The target was a TIGR03792 family protein from Cyanophyceae.

Target sequence: MNCRSLSRLISFVLSFLVMLSGHPDVAIAARHDPDGGDDVAVVEHLRIKVPAHAREAWLKAEQGSWEPWLAKQSGYLGRDIFWDAEQEEGILLIRWASREQWKSIPQAEVDVVQARFEQLAREATGQASSHPFLLQFEGELVPQ

Starting binder sequence: RQILASPAYALRVFAEFLEKLEREQGIEGLTEEEIYRLFERDVKEMGYSSEIQQKLLRQVREALQ

This is the structural model for those sequences.
């Protein structure tokens, strides 16, 4: 019984990951509206564990995954990237023209880009099977 | 990014844990609950913040149900 339950658990997890590896149809409106100005409705805030020696690897992984994908998203107004030396964390502040444009992005697209980021991060750090650059925080800020 | 809006990230973390567990001691003979408790212990040592640890554990638990 335990072996059968465990086999189903492993199969479920592996099947779930294989399904996510498949390419969902990602019909994305890639245009950025340059005439809309710089009105920022919300800022997406992330913190990610980034050891000092791995900062270049982190930025390379970001540039090969999240950066080109974000540039194609409707409502994306750019991002600011910082490294917090005290906490050794990368900080991303991502500006959105509307909360609806940000929150309507299909989760399947997010999952694919995050998986690509993780692959590039493993390659850049030489870690074969870990999750480099651990997520520490996801949040939302409202400009004042 | 909304990385934790789906269980995909958590399940990749869990899949890596399962591969490690199989390699180091084998999974055969362990119940789902025993595996979850081992994952819970390992997650605390992975270096996530407490908030993220709780979210990862919840998402894995829900996926096992």
């Amino acid at each position: 019984m335990n072996c059968r339950s465990l086999s189903r658990l492993i199969s479920f997890v592996l099947s779930f990951l294989v399904m996510l590896s498949g390419h969902p149809d990602v019909a994305i409106a890639a245009r950025h509206d340059p005439d809309g100005g710089d009105d920022v409705a919300v800022v997406e805030h992330l913190r990610i564990k980034v050891p000092a020696h791995a900062r270049e690897a982190w930025l390379k992984a970001e540039q090969g995954s999240w950066e080109p994908w974000l540039a194609k998203q409707s409502g994306y107004l750019g991002r600011d990237i910082f490294w917090d030396a005290e906490q050794e964390e990368g900080i991303l502040l991502i500006r959105w023209a509307s909360r609806e444009q940000w929150k309507s992005i299909p989760q399947a697209e997010v999952d694919v880009v995050q998986a690509r980021f993780e692959q590039l991060a493993r390659e850049a750090t030489g870690q074969a099977s870990s999750h480099p650059f651990l997520l520490q925080f996801e949040g939302e800020l409202v400009p004042q | 990014r909304q990385i934790l809006a789906s269980p995909a990230y958590a399940l990749r973390v869990f899949a890596e844990f399962l591969e490690k567990l199989e390699r180091e001691q084998g999974i055969e003979g362990l119940t789902e609950e025993e595996i979850y408790r081992l994952f819970e212990r390992d997650v605390k040592e992975m270096g996530y913040s407490s908030e993220i640890q709780q979210k990862l554990l919840r998402q894995v638990r829900e996926a096992l149900q």

All structures and binding effects described here came from computation, not from measurement.

The first design carried Q2N, in the binder's N-terminal loop. Gln2 had rested against the target's Trp102 and hydrogen-bonded to its backbone, while its own backbone bonded to target Gln107. Put simply, Q2N was predicted to make the binder stick more tightly. Asn2 left Trp102, kept the Gln107 bond and added a backbone hydrogen bond to target Glu138, while binder Tyr9 lost touch with target His131. The shorter side chain may have let the loop settle closer to Glu138. This design became the template, the basis for further substitutions.

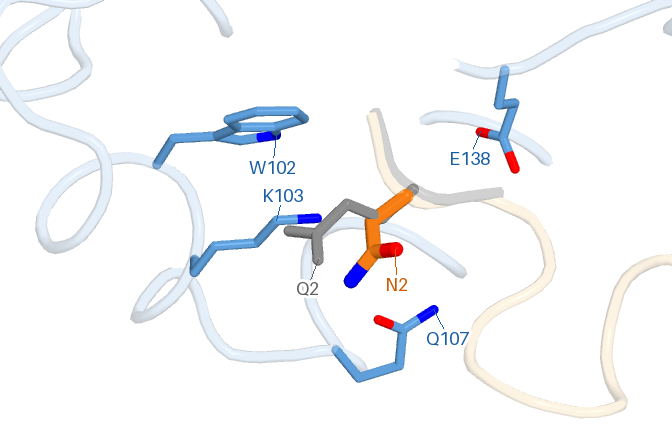
Q2N, with the old side chain in gray, the new one in orange, and target Trp102, Lys103, Gln107 and Glu138 in blue. Each close-up shows one of several predicted models, with close polar atoms joined by dashes; only those that persist from model to model count as bonds in the text.

R12W replaced a first-helix arginine that lay against target Leu17, Ala115 and Glu118 and formed a salt bridge with the glutamate. Predicted affinity went down sharply, and the binder could not be placed reliably. A bulky, neutral ring was probably a poor substitute for a flexible cation beside Glu118.

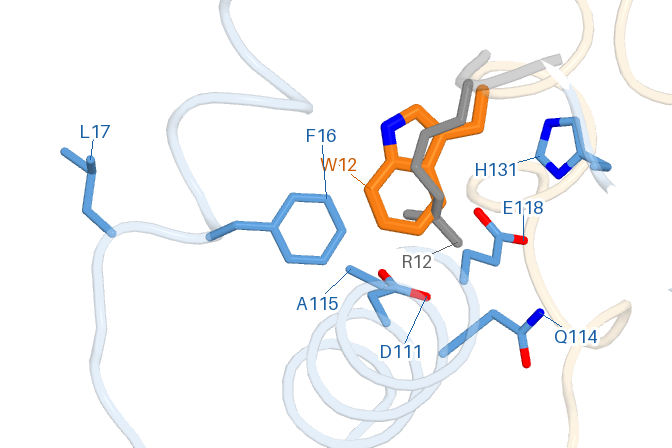
R12W with target Leu17, Ala115 and Glu118.

E28K reversed the charge of a binder loop residue that only grazed target Leu6. Assessed for binding, the variant was predicted to hold about as strongly as the template, which was retained. Lys28 grazed the same leucine, suggesting that charge mattered little there.

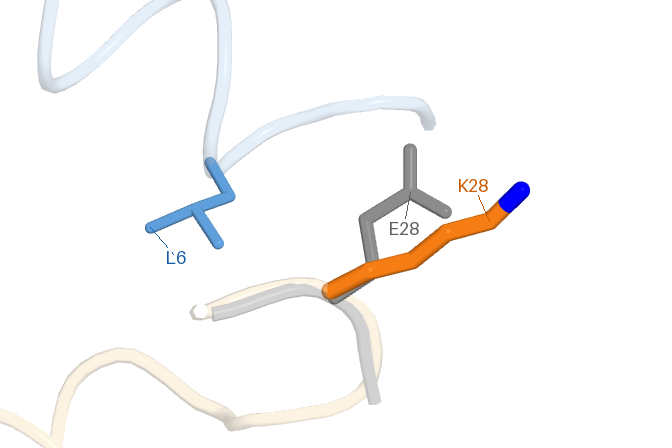
E28K with target Leu6.

V13A/E32D/L57S/L64F altered all three binder helices. Val13 and Leu57 had no lasting target contacts, Glu32 brushed target Cys3, and Leu64 leaned on target Leu9. For this combination, computed binding went up. None of the new residues touched the target steadily, and binder Arg12, Ile35 and Ala63 parted from target Leu17, Leu6 and Phe12, respectively. The contacts did not explain the gain, nor could any single substitution be credited. All four joined Q2N in the template.

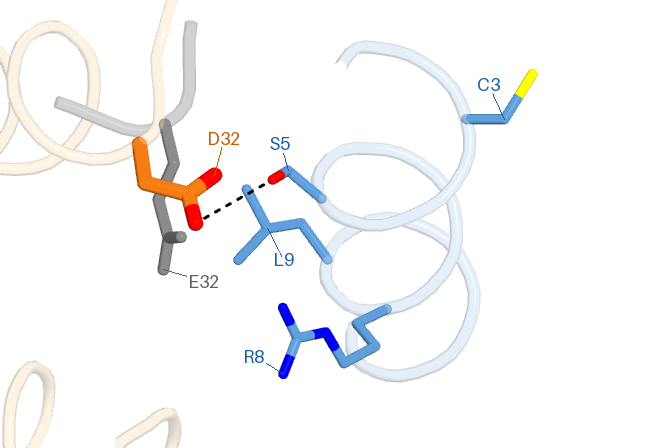
E32D with target Cys3, Ser5, Arg8 and Leu9.

R1N/R12E/F14Y/E28Q changed two binder arginines, along with Phe14 and Glu28, which lacked steady partners. Arg1 lay against target Leu46, Trp66 and Ile94, formed a salt bridge with Glu62 and bonded through its backbone to Glu44; Arg12 paired with target Glu118. With these substitutions included, the binder was expected to fall far short of the template. No dependable complex emerged. Asparagine lacks arginine's reach and charge, and Glu12 might have repelled Glu118, but the effects could not be separated.

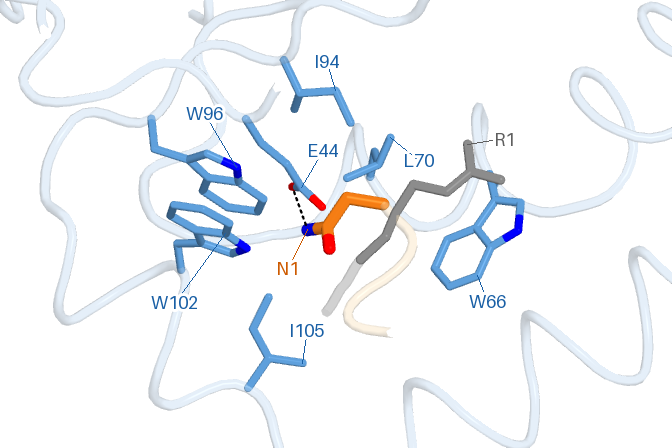
R1N with target Glu44, Trp66 and Ile94.

I35E put an acid in the second helix, where Ile35 no longer made steady contact with the target. In short, the modelled binder stuck less tightly. Glu35 found no partner either, and binder Arg1 lost its contact with target Ile94. A charge in place of a hydrophobic side chain may have disturbed the binder's own packing.

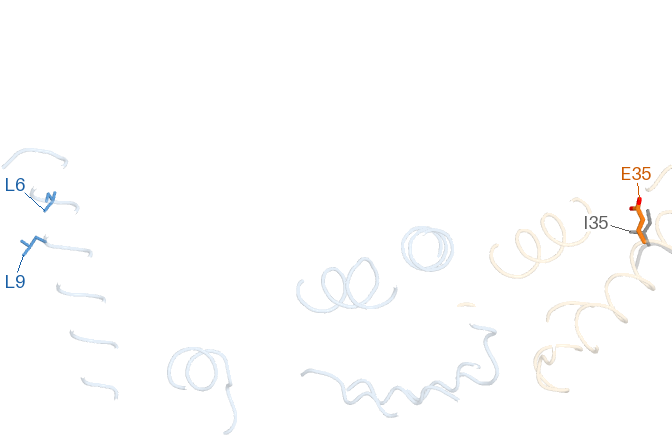
I35E with target Leu6 and Leu9.

Y9R/R12M/R23N/I27Q replaced both Arg12 and its helical neighbour Tyr9, whose ring met target Gln114, Glu118 and Leu135 and which hydrogen-bonded to the Leu135 backbone. Binder Arg23 and Ile27 had no regular target contacts. Predicted affinity fell steeply, leaving the binding geometry uncertain. Losing the ring and the salt bridge together was a plausible cause.

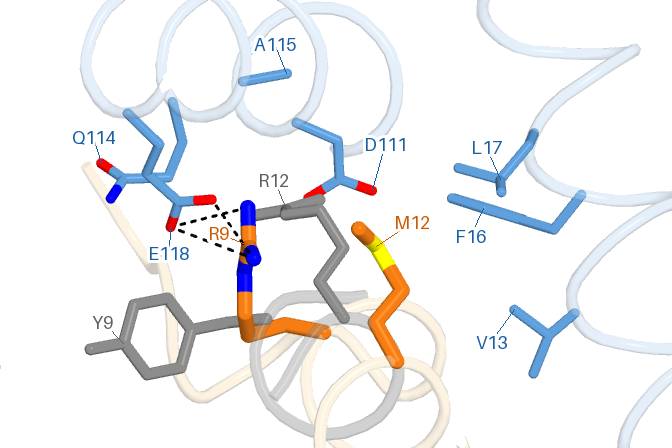
R12M and Y9R with target Gln114, Ala115 and Glu118.

R12N changed only the arginine, which in this template touched target Ala115 and bridged to Glu118. When binding was computed, the variant held less strongly than the template. Asn12 hydrogen-bonded to Glu118, but binder Tyr9 no longer lay against that glutamate. A short, neutral amide apparently could not stand in for the ion pair.

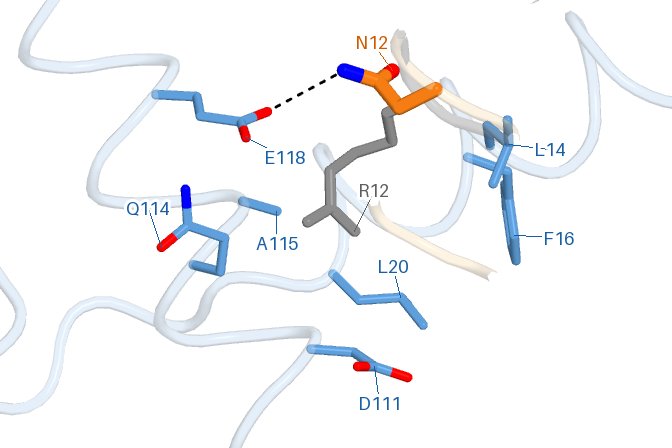
R12N with target Gln114, Ala115 and Glu118.

R12A/E16P/Y48N/E51Y paired a change at the same arginine with others across the binder. Glu16 formed a salt bridge with target Arg122 and touched Ser129, the loop residue Tyr48 covered target Leu134, and Glu51 skimmed target Phe137. Here, predicted binding went far down, and no trustworthy arrangement was found. The likely costs included lost salt bridges, a smaller surface against Leu134 and a proline straining the first helix.

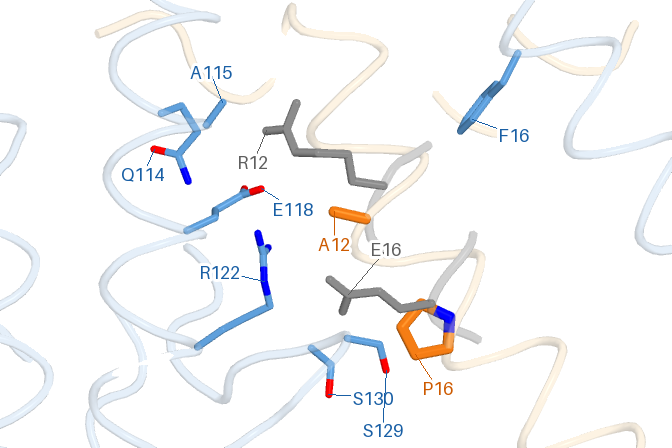
R12A and E16P with target Ala115, Glu118, Arg122 and Ser129.

In I3K/A5Q/I35F/M46D, two hydrophobic interface residues became charged. Binder Ile3 nestled against target Trp66, Gln114 and Leu135, with a backbone bond to Glu138. Met46, in the second helix, touched target Leu134 and made a backbone bond to Lys49. Ala5 scarcely reached target Gln107, and Ile35 had no steady partner. With this set in place, the binder was predicted to underperform the template by a wide margin. Its position was unresolved, perhaps because charges were costly beside those largely nonpolar surfaces.

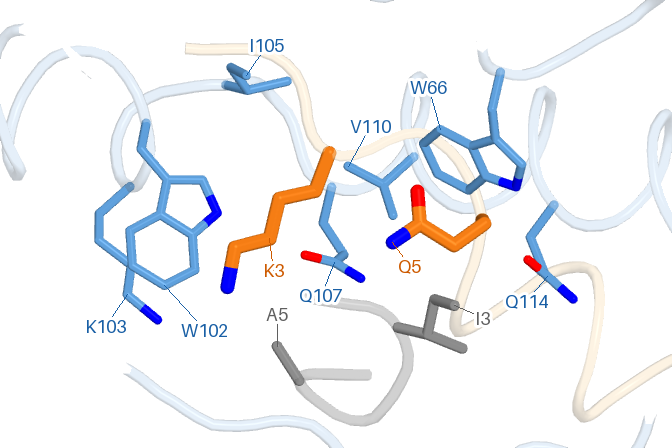
I3K and A5Q, laid onto the template's pose, with target Trp66, Gln107 and Gln114.

I3S/A8M/L11Y/I27V again replaced Ile3, together with Ala8, which sat against target Asp111, and the unengaged Leu11 and Ile27. Simply stated, the binder was predicted to stick far less tightly. No reliable contacts could be read. Serine may have underfilled the site beside target Trp66, and methionine may have crowded Asp111.

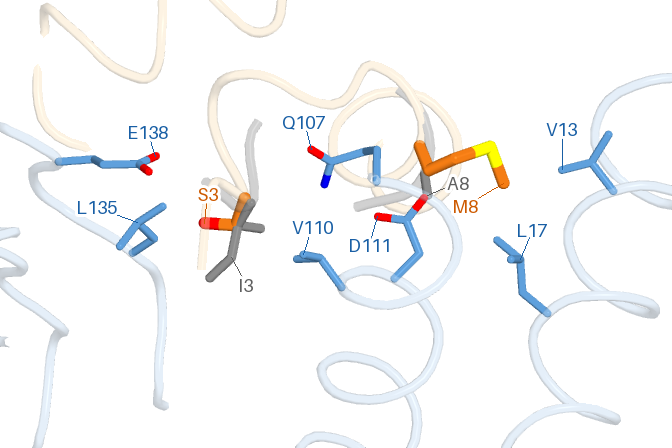
I3S and A8M with target Asp111, Leu135 and Glu138.

L18R replaced a first-helix leucine with no sustained target contact. Predicted affinity went down. Arg18 also stayed out of the interface, while binder Met46 lost its hold on target Leu134. The effect was presumably indirect, perhaps through the packing of the binder's helices.

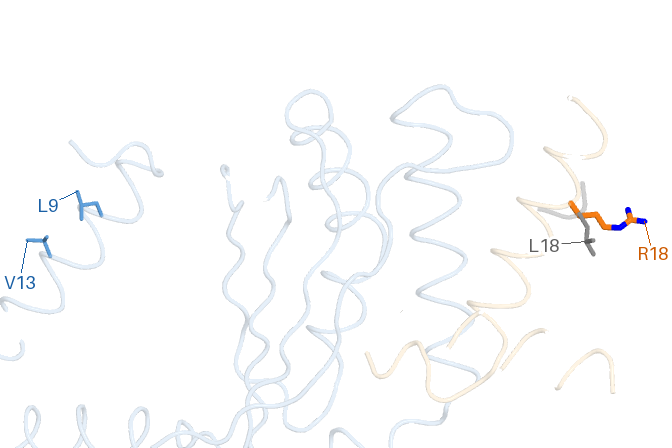
L18R with target Leu9 and Val13.

R1K/F14L/I35L/E51K exchanged the arginine beside target Glu62 and Trp66 for another cation; binder Phe14, Ile35 and Glu51 had little or no target contact. On assessment, the variant was predicted to bind much less strongly than the template, with no well-defined placement. Lysine lacks the flat guanidinium group that may have suited this site, although the accompanying substitutions could also have been responsible.

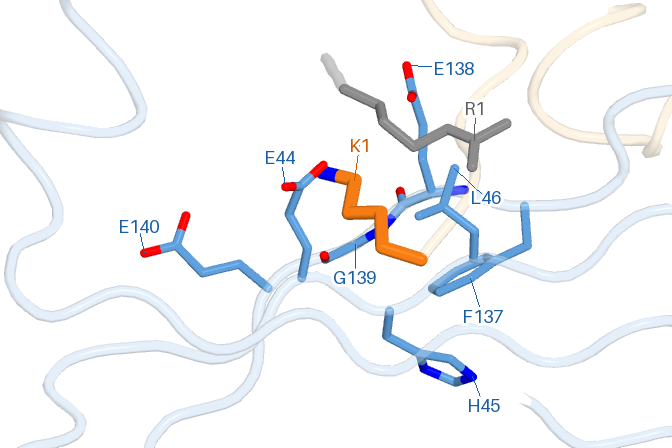
R1K, laid onto the template's pose, with target Glu44, Leu46 and Glu138.

L11N/E16D/G47S/Y48E reached into the loop after the second helix, where the Gly47 backbone bonded to target Gln136 and Tyr48 rested on target Leu134. Glu16 paired with target Arg122, and Leu11 had no steady partner. For this design, computed binding dropped greatly, and the complex was indeterminate. Serine may have restricted the loop, glutamate offered Leu134 no ring, and aspartate may have fallen short of Arg122.

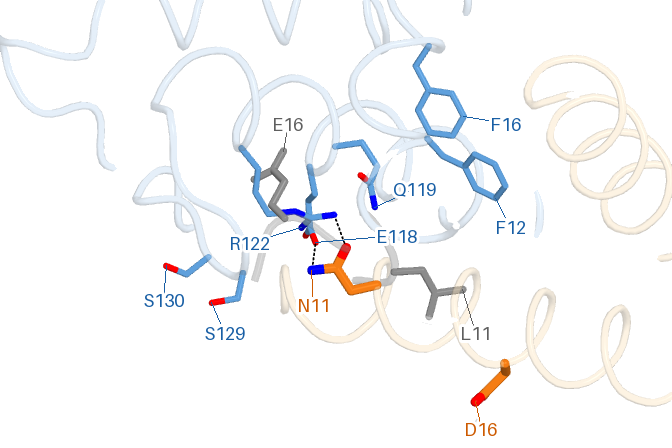
L11N and E16D with target Glu118, Arg122 and Ser129.

L4Y/T31W/D32N/F64L enlarged binder Leu4, which adjoined target Leu135 and bonded through its backbone to Glu138. The other replaced residues had no persistent target contacts. As long as it carried this set, the binder was expected to trail far behind the template. It could not be positioned with confidence. Tyrosine might have crowded the N-terminal loop, but it was not tested alone.

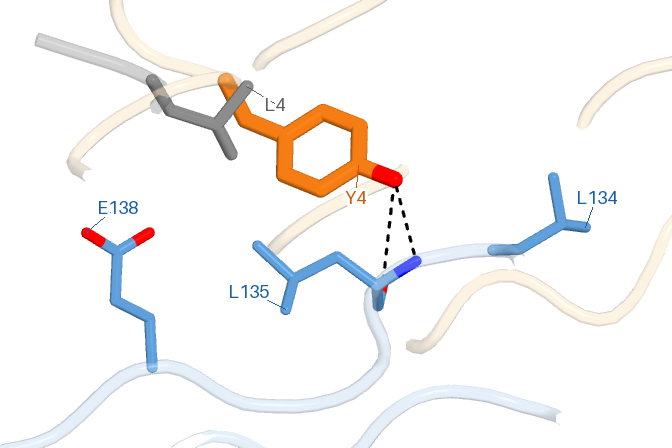
L4Y with target Leu134, Leu135 and Glu138.

R12Q put a longer amide than asparagine where Arg12 met target Ala115 and Glu118. Put plainly, the modelled binder stuck less tightly. Gln12 only brushed target Ser11, Leu14, Glu118 and Arg122. Binder Leu11 and Phe14 picked up target Ile10 and Cys3, but Arg1 lost target Ile94 and Tyr9 lost Glu118. As with asparagine and tryptophan, the missing positive charge was a likely cause.

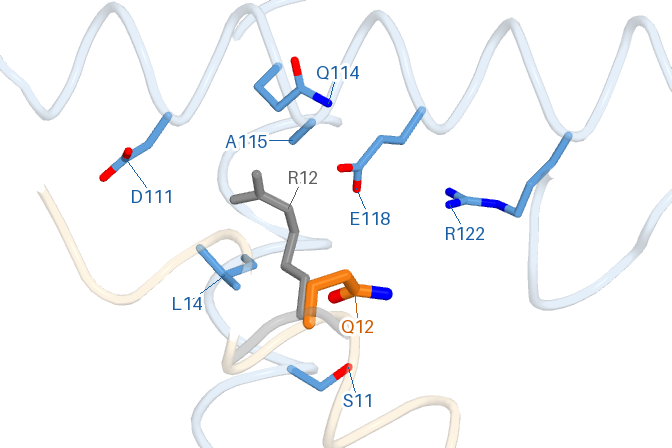
R12Q with target Ser11, Leu14, Glu118 and Arg122.

L18F/E19K/S49N/E51D included the loop residue Ser49, which fitted against target Gln136 with hydrogen bonds involving both backbones. Binder Glu19 and Glu51 lightly touched target Ser129 and Phe137, while Leu18 lay outside the interface. Predicted affinity went down heavily, and no clear binding mode remained. Asparagine may have spoiled the close fit to Gln136, though its share of the loss was unknown.

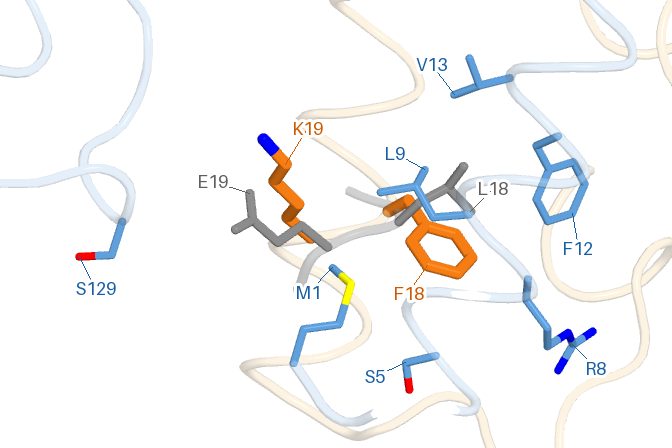
L18F and E19K with target Leu9, Phe12, Val13 and Ser129.

I3K by itself replaced the isoleucine lodged against target Trp66, Gln114 and Leu135. In the computed assessment, the variant bound less strongly than the template. Lys3 gave up those contacts, and its backbone bonded to target Gln107 instead of Glu138. Binder Leu4 took over Trp66 and Gln114, and Ala5 bonded to Glu138, while binder Asn2 and Ser6 lost contacts with Gln107 and Tyr9 stopped resting on Leu135. The loop seemed to have slipped along to keep a hydrophobic side chain in the site.

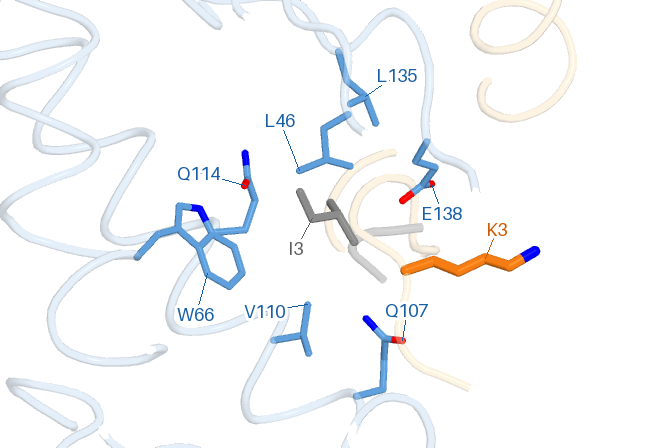
I3K with target Trp66, Gln107, Gln114, Leu135 and Glu138.

R1M/N2A/F17H/M46Q changed Arg1, the partner of target Glu62 and Trp66, and Asn2, which in this template bonded to target Lys103 and Gln107. Met46 touched target Lys49 and Leu134, and Phe17 had no steady target contact. Predicted binding went down markedly, and the binder shifted on the target. Met1 now lay against target Lys103 and Ala2 against Ile105, while Gln46 kept only the backbone bond to Lys49. Binder Ile3 left its site as Leu4 moved onto target Leu46 and Trp66. Arg1 may have held the loop in register, although this design did not isolate its role.

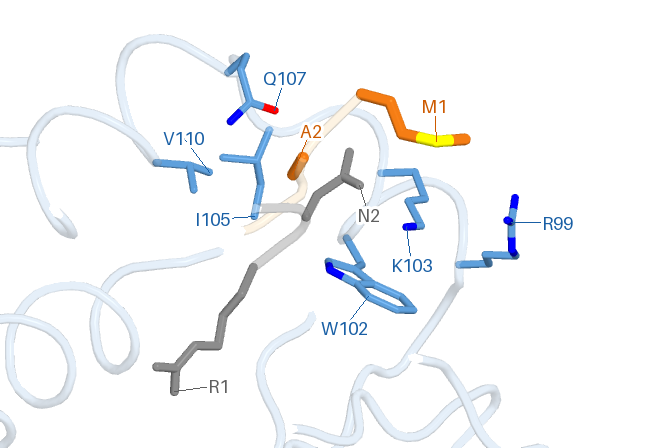
R1M and N2A, with the old binder laid onto the new pose, beside target Trp102, Lys103, Ile105 and Gln107.

The best design overall was Q2N/V13A/E32D/L57S/L64F, which had a confidently modelled interface and was predicted to bind better than the starting binder.

Final binder sequence: RNILASPAYALRAFAEFLEKLEREQGIEGLTDEEIYRLFERDVKEMGYSSEIQQKLSRQVREAFQ

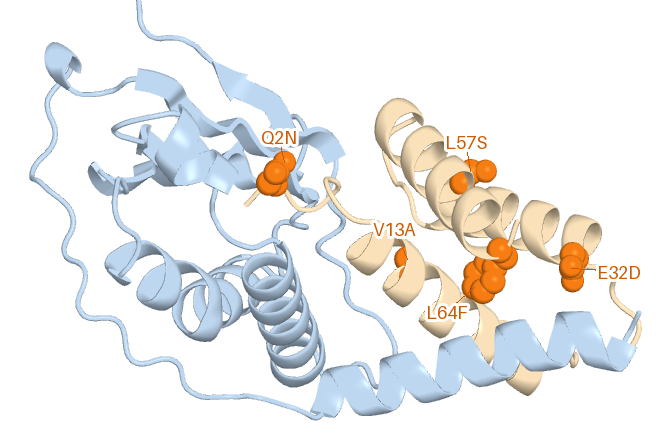
The whole final complex, with the target in pale blue, the binder in pale orange and the side chains that differ from the start as orange spheres.

The predictions favored a binder whose N-terminal loop made backbone hydrogen bonds to target Glu44, Gln107 and Glu138. Single substitutions gave the clearest preferences: asparagine over glutamine at binder position 2, hydrophobic isoleucine over lysine at position 3, and arginine over an amide or tryptophan at position 12, opposite target Glu118. Contacts and combined substitutions suggested, less firmly, keeping the long cation Arg1 for target Glu62 and Trp66, aliphatic Leu4 and aromatic Tyr9 for target Leu135, small Ala8 beside target Asp111, and acidic Glu16 for target Arg122. The same kind of evidence favored hydrophobic Met46 and Tyr48 over target Leu134, and compact Gly47 and Ser49 along target Gln136. The changes to avoid were those that removed the interface arginines or put charges at hydrophobic positions, including binder Leu18 and Ile35, where predicted binding suffered even though neither steadily touched the target.